The target is a DUF6968 domain-containing protein, or possibly one domain of it: MQADRLGKPLFTRTYHYGDGRKLVVRIWNPNKTQAPMFCWYQMGDGSLQRVPGVDPLGALFTAMRAIEMHLSYIRKNTDKELHWKGALPEGELGLPTFYPNDEKKD

The starting binder is a nanobody, numbered sequentially along its chain: EVQLVESGGGLVQAGGSLRLSCVASGISISNLFLAWYRQPPGNERDWVATILGRLIFYADSVKGRFTVSRDNAKNTLYLQMNSLEPEDTATYYCWDQFIEIWGQGTLVTVSS

Backbone model:
Amino acid sequence: MQADRLGKPLFTRTYHYGDGRKLVVRIWNPNKTQAPMFCWYQMGDGSLQRVPGVDPLGALFTAMRAIEMHLSYIRKNTDKELHWKGALPEGELGLPTFYPNDEKKD
Amino acid sequence: EVQLVESGGGLVQAGGSLRLSCVASGISISNLFLAWYRQPPGNERDWVATILGRLIFYADSVKGRFTVSRDNAKNTLYLQMNSLEPEDTATYYCWDQFIEIWGQGTLVTVSS
């Protein structure tokens, strides 16, 4: 799927690395076809990504959760310092963290 | 670097079961966004299942027959395939969405 076939993103947000480079996150309207429902998103200039969901709201929420996990991955596994400018408290990424994913089970 | 390696494929009769493994190296799978895909002979890759934290999603064609699980201590994602049918014949791939890497694939052949 090419990004230009998705139209305008529904939402965008800009994060910054410690060196000043930008990471622009884009989310598109969830796919309105029957299951499996997908929500498309993009991390910067990376590949177009999707997540499944049972309905549009679920797919959108899951996409926001996936983005949060990817941002956390960047913080944990690279030397890049990632932040959302103006966030309070400092260090907040402003996305849902309701599903804790670290070492939940063994 | 980071690698995904699938195993467990083989020849099985219809109605049988197989368990596929995807072993990650170079990073903990708890930090990845993993999925199973399959490519039937002469066809495009089809989505099979996705695991994101505690959320697990399945394609309708495999619901109730396939189960995804993971073992963080072994750094391994599993796909348990039960009630196999000839249309399940494919090369099965493990994929990570965050790093955008594929495994090499493991061939599953279901004979009638």

Every structure and outcome here is a computed prediction, untested by experiment.

Predicted weaker or stronger: the binder with S28N, L52E and E100F? Weaker. These swaps touch all three binding loops, but neither the mutant nor its parent, the best design so far, settles convincingly on the target, so contacts cannot explain the loss.

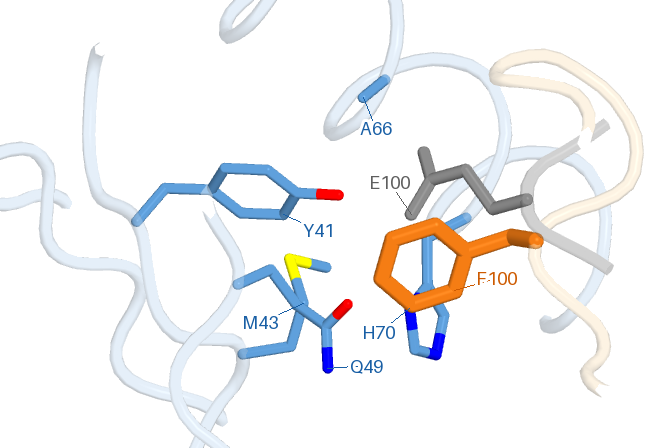
E100F near target Tyr41, Gln49 and His70, with the old binder laid onto the new pose; old side chains are gray, new ones orange and target residues blue. Dashes in these pictures mark polar contacts in a single prediction; only those that persist from model to model count as bonds in the text.

Is the F33I, L55Y, E100F mutant a poorer binder than the parent? Yes, it is predicted to be poorer. It removes an aromatic ring from CDR1 and adds one each to CDR2 and CDR3, and its placement stays uncertain.

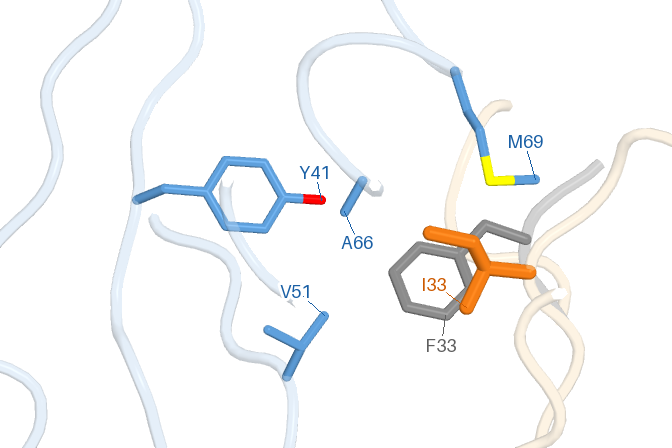
F33I with target Tyr41, Val51, Ala66 and Met69.

N31L, L52T and F98R: good idea or bad idea? Bad idea; predicted binding drops. CDR1 gains a greasy side chain while CDR2 and CDR3 each lose one, with no reliable pose to show which matters.

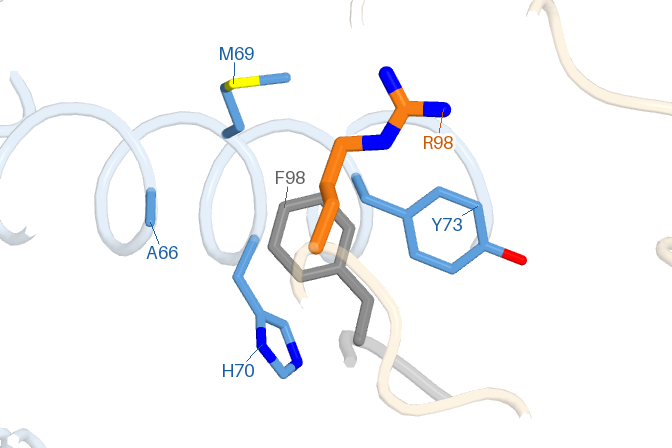
F98R with target Ala66, Met69, His70 and Tyr73.

Do L55Y, I99S and E100F weaken or strengthen binding? They weaken it, in the prediction. CDR2 gains a ring, and CDR3 trades a branched side chain and an acid for a small hydroxyl and a ring. The binding mode remains unresolved.

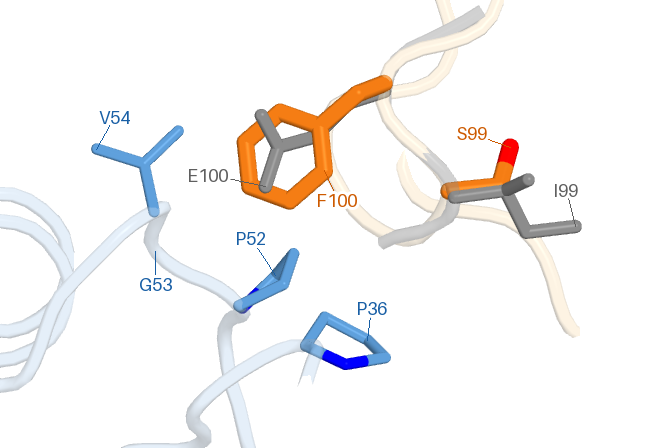
E100F and I99S near target Pro36, Pro52 and Val54, with the old binder laid onto the new pose.

With L52R and F98T, would the binder hold the target more firmly? No, it is expected to hold less firmly. Hydrophobic residues in CDR2 and CDR3 become charged and polar, respectively, but there are no trustworthy contacts to compare.

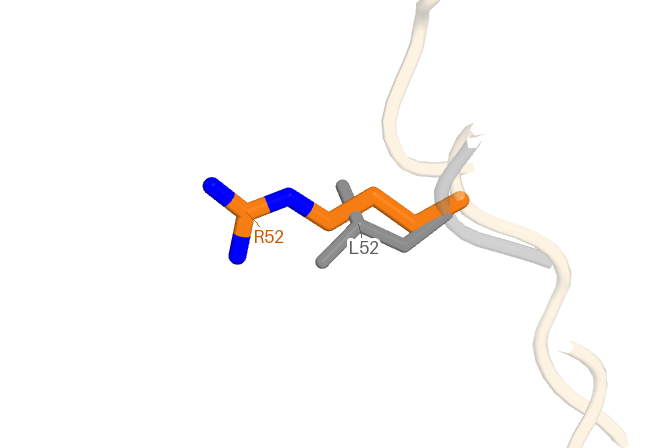
L52R, with the old binder laid onto the new pose and no target residue close enough to draw.

Do F33A, L52D and E100F leave binding unchanged? No, computed binding goes down, and the pose is still in doubt. Every mutant carrying E100F has lost ground, though that swap has always had company.

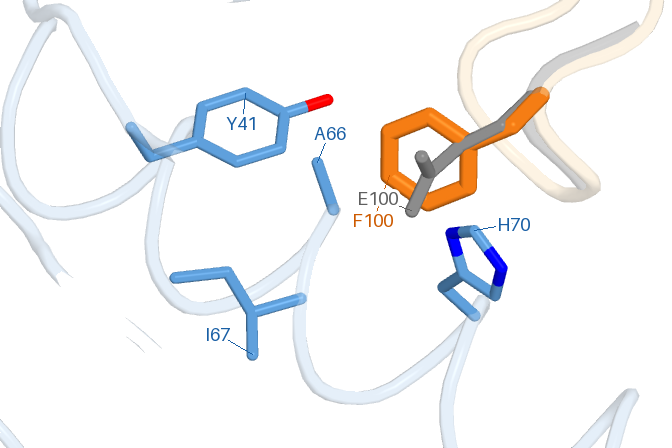
E100F near target Tyr41, Ala66, Ile67 and His70, with the old binder laid onto the new pose.

Weaker or stronger: the binder with N31Y, F33W and L52I? Weaker, by prediction. Bulkier rings in CDR1 and a reshaped hydrophobic side chain in CDR2 yield no clear docking position.

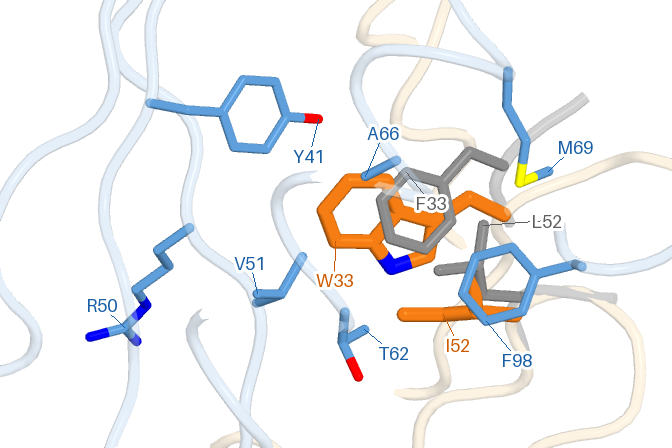
F33W and L52I with target Tyr41, Val51, Thr62, Ala66 and Met69.

Is the T50S, F98H, I99L mutant a poorer binder than the parent? Yes, a poorer one as modelled. These fairly conservative swaps in CDR2 and CDR3 also leave the placement unsettled, and the starting design remains the parent.

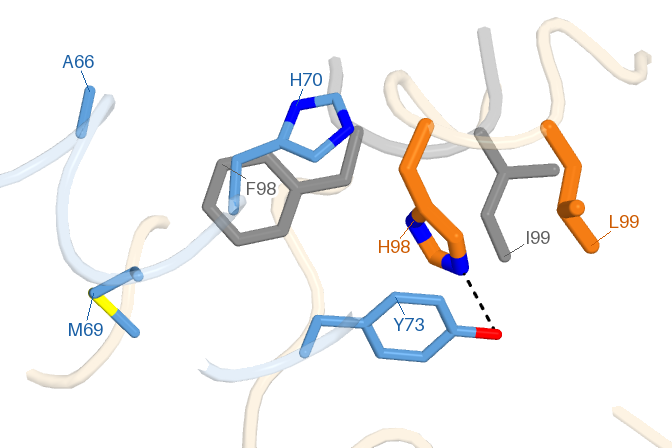
F98H and I99L with target Ala66, Met69, His70 and Tyr73.

N31E: good idea or bad idea? Good idea; predicted affinity rises, and the nanobody now takes a well-defined pose. Its new Glu31, in CDR1, rests against Lys76 on a target helix, forms a salt bridge with it and hydrogen bonds to neighboring Asn77. Glutamate reaches farther than asparagine and brings a charge that complements lysine, which probably helps anchor the loop. This mutant becomes the parent.

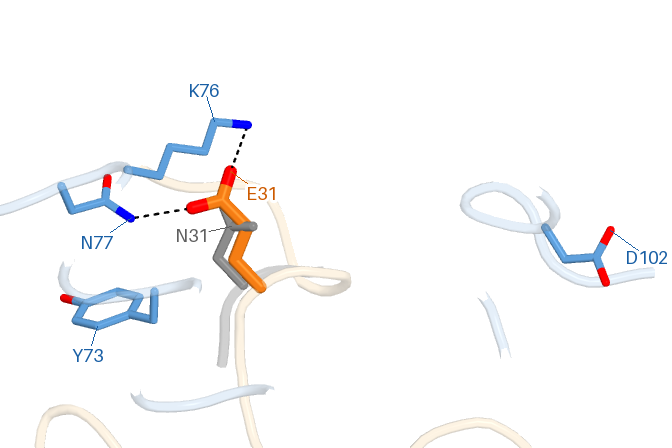
N31E with target Tyr73, Lys76 and Asn77.

Do F33L and R54Y weaken or strengthen binding? They are predicted to strengthen it. In CDR1, Phe33 lies against target Val51 and Ala66, whereas the smaller Leu33 keeps only Ala66. In CDR2, Arg54 gives up a salt bridge to target Asp102, and Tyr54 hydrogen bonds to target Arg65 instead. Removing a positive charge near that arginine may help, but the two swaps cannot be separated. Both are carried forward.

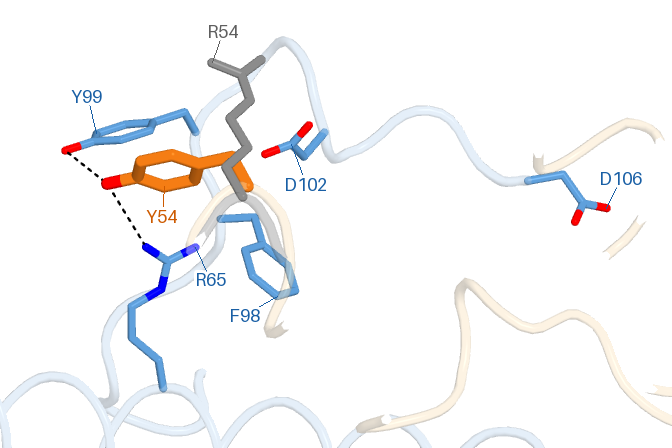
R54Y with target Arg65, Phe98, Tyr99 and Asp102.

With I27W, S30Y and F57V, would the binder hold on more firmly? No, less firmly, according to the prediction. CDR1 gains contacts: Trp27 extends isoleucine's contact with target Tyr73 to Lys76 and Asn77, and Tyr30 meets target Tyr99 where serine only grazes Met69. In CDR2, Leu52 picks up target Thr62, but Val57 keeps only Pro52 of the target's Pro52, Gly53 and Thr62 that phenylalanine covers.

The binder's Glu31 also loses its hydrogen bond to target Asn77, and its Phe98 leaves target Tyr73. The big rings may disturb the existing fit, though no single swap can be blamed. The parent stays.

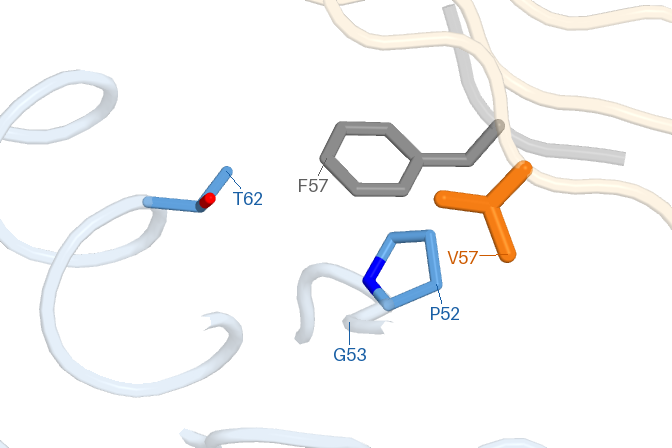
F57V with target Pro52, Gly53 and Thr62.

Do I27V and L32E leave binding unchanged? No, predicted binding goes up. Both lie in CDR1 beside target Tyr73. The shorter Val27 only brushes the ring that Ile27 sits against, while Glu32 makes firm contact with it where Leu32 only skims it and Met69. The binder's Glu31 and Phe98 lose the same contacts as in the previous mutant, so the contacts do not readily explain the gain. Both swaps pass into the new parent.

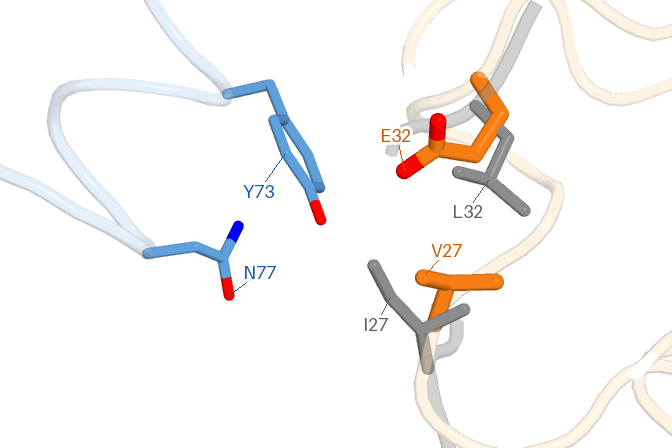
L32E and I27V with target Tyr73 and Asn77.

Weaker or stronger: the binder with I99N? Neither, as computed. In CDR3, Ile99 leans on target Tyr73, and the amide of Asn99 hydrogen bonds to it instead, while the binder's Phe98 returns to that ring. The exchange appears roughly even, and the parent is retained.

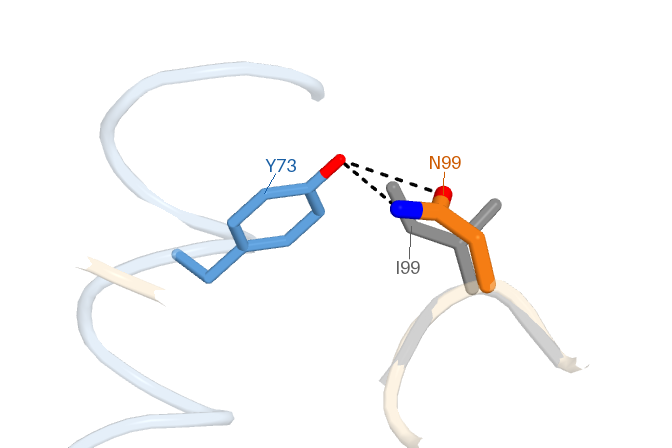
I99N with target Tyr73.

Is the F57I, I99N mutant a poorer binder than the parent? No, it is predicted to be equivalent. Asn99 now both touches and hydrogen bonds to target Tyr73, and the binder's Phe98 again joins it. Ile57 holds target Pro52 but gives up Gly53 and Thr62, which suggests that the phenylalanine's wider reach is dispensable. The parent does not change.

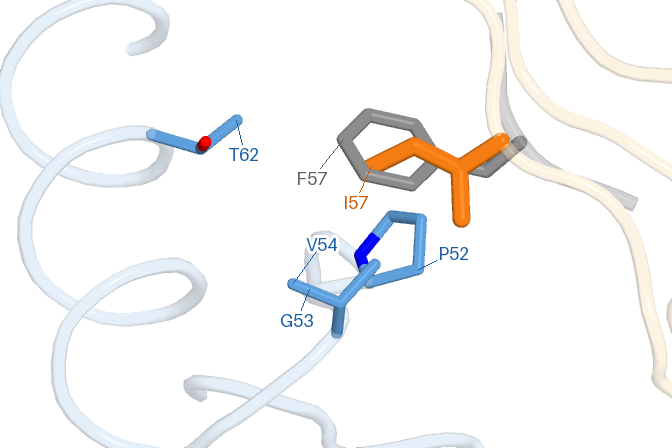
F57I with target Pro52, Gly53 and Thr62.

G53S and Q97R: good idea or bad idea? Bad idea; predicted binding drops sharply, and the defined pose is lost. The parent's Gln97, in CDR3, lies along target Gln49 and hydrogen bonds to it, to Tyr41 and to the backbone of Arg50, all on strands. Arginine is longer and its side chain cannot accept hydrogen bonds, so it may break this network.

The binder's Gly53, in CDR2, only just reaches target Met69 and Phe98, but serine could crowd or strain the loop. Either swap may be responsible, and neither is kept.

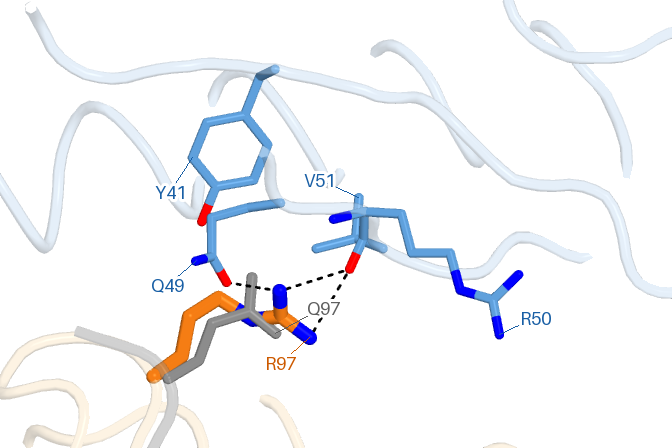
Q97R with target Tyr41, Gln49, Arg50 and Val51.

Do E32L, F57I and I99N weaken or strengthen binding? They strengthen it, in the prediction. The restored Leu32 lies against target Tyr73, as glutamate does, while Ile57 again keeps only target Pro52 and Asn99 touches and hydrogen bonds to Tyr73. The binder's Val27 and Glu31 also close on Tyr73, and Glu31 regains its bond to target Asn77, although binder Tyr54 loses its bond to target Arg65.

Since F57I and I99N together are neutral, E32L makes the difference in this background. An uncharged side chain probably suits the aromatic ring better, which hints that the earlier gain owes more to I27V than to L32E. All three swaps are carried forward.

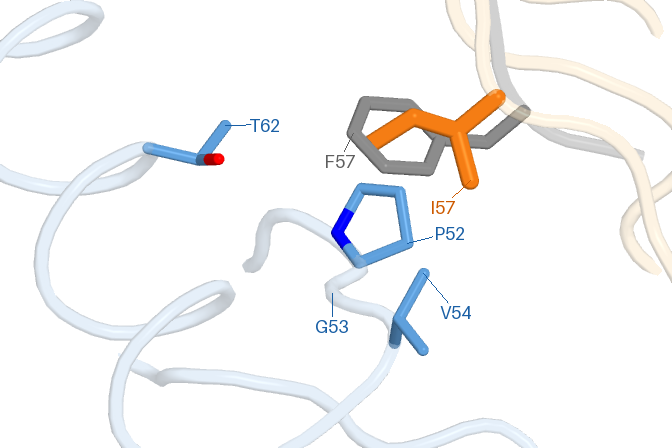
F57I with target Pro52, Gly53 and Thr62.

With L32V, would the binder hold on more firmly? No, it is expected to hold about as firmly as before. Val32 meets target Tyr73 just as leucine does, so a smaller hydrophobic side chain seems sufficient. Binder Glu31 loses its hydrogen bond to target Asn77 at no evident cost. The parent keeps leucine.

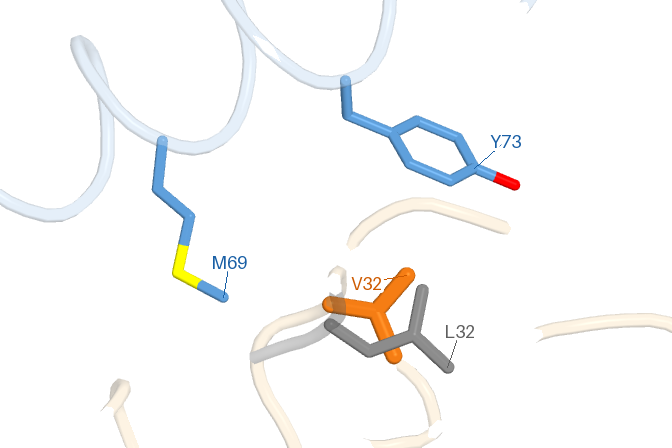
L32V with target Met69 and Tyr73.

Do L52Y, G53S and Y54G leave binding unchanged? No, computed binding falls steeply. In CDR2, Leu52 nestles against Arg65, Ala66 and Met69 on the target helix, whereas the larger Tyr52 meets target Val51, Pro52, Thr62 and Tyr99 instead. Ser53 brushes target Arg65 and Met69 in place of glycine's faint contact with Phe98.

Tyr54 covers the target's Phe98 and Pro100, but Gly54, with no side chain, scarcely reaches Asn101 and Asp102. Binder Leu33 gains contact with target Ala66, yet losing two well-seated side chains probably outweighs that. The swaps cannot be judged separately, and the parent stands.

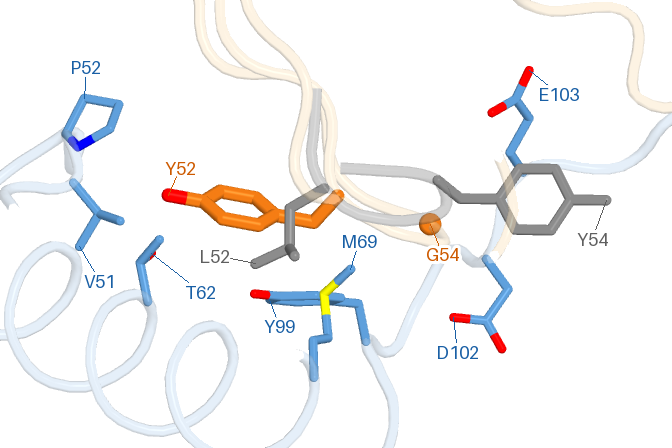
L52Y and Y54G with target Val51, Pro52, Thr62, Met69, Tyr99 and Asp102.

The best design overall carries I27V, N31E, F33L, R54Y, F57I and I99N, and is predicted to bind far better than the start, in a well-defined pose: EVQLVESGGGLVQAGGSLRLSCVASGVSISELLLAWYRQPPGNERDWVATILGYLIIYADSVKGRFTVSRDNAKNTLYLQMNSLEPEDTATYYCWDQFNEIWGQGTLVTVSS

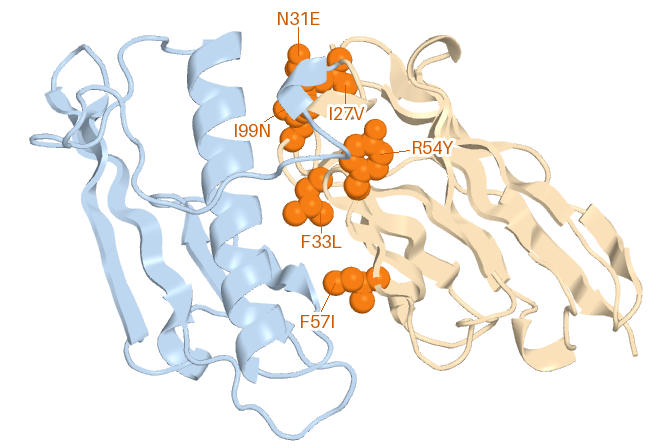
The final complex, with the target pale blue, the binder pale orange and side chains that differ from the start as orange spheres.

What does this target want from a binder? The predictions favor an acid at binder position 31 facing target Lys76, the one swap that improves the design on its own. Target Tyr73 is a hub, surrounded by the binder's Val27, Glu31, Leu32, Phe98 and Asn99. Leucine or valine suits position 32, and isoleucine or asparagine suits 99.

The modelled interface also rests on hydrophobic and aromatic side chains: binder Leu52 on target Arg65, Ala66 and Met69, Phe98 on Met69 and His70, Tyr54 on Phe98 and Pro100, and Leu55 on Thr62. The binder's framework Trp47, with Thr50 and Ile57, gathers around target Pro52. The target's strand region takes polar partners, with binder Gln97 bonding to Tyr41 and the Arg50 backbone, and binder Glu100 to Gln49 and nearby Ser47.

The predictions favor keeping binder Leu52, Gly53, Tyr54, Gln97, Phe98 and Glu100, and avoiding extra bulky rings in CDR1. Every mutant that departs from this fares worse, though each carries several swaps, so these cautions are less certain than the case for Glu31.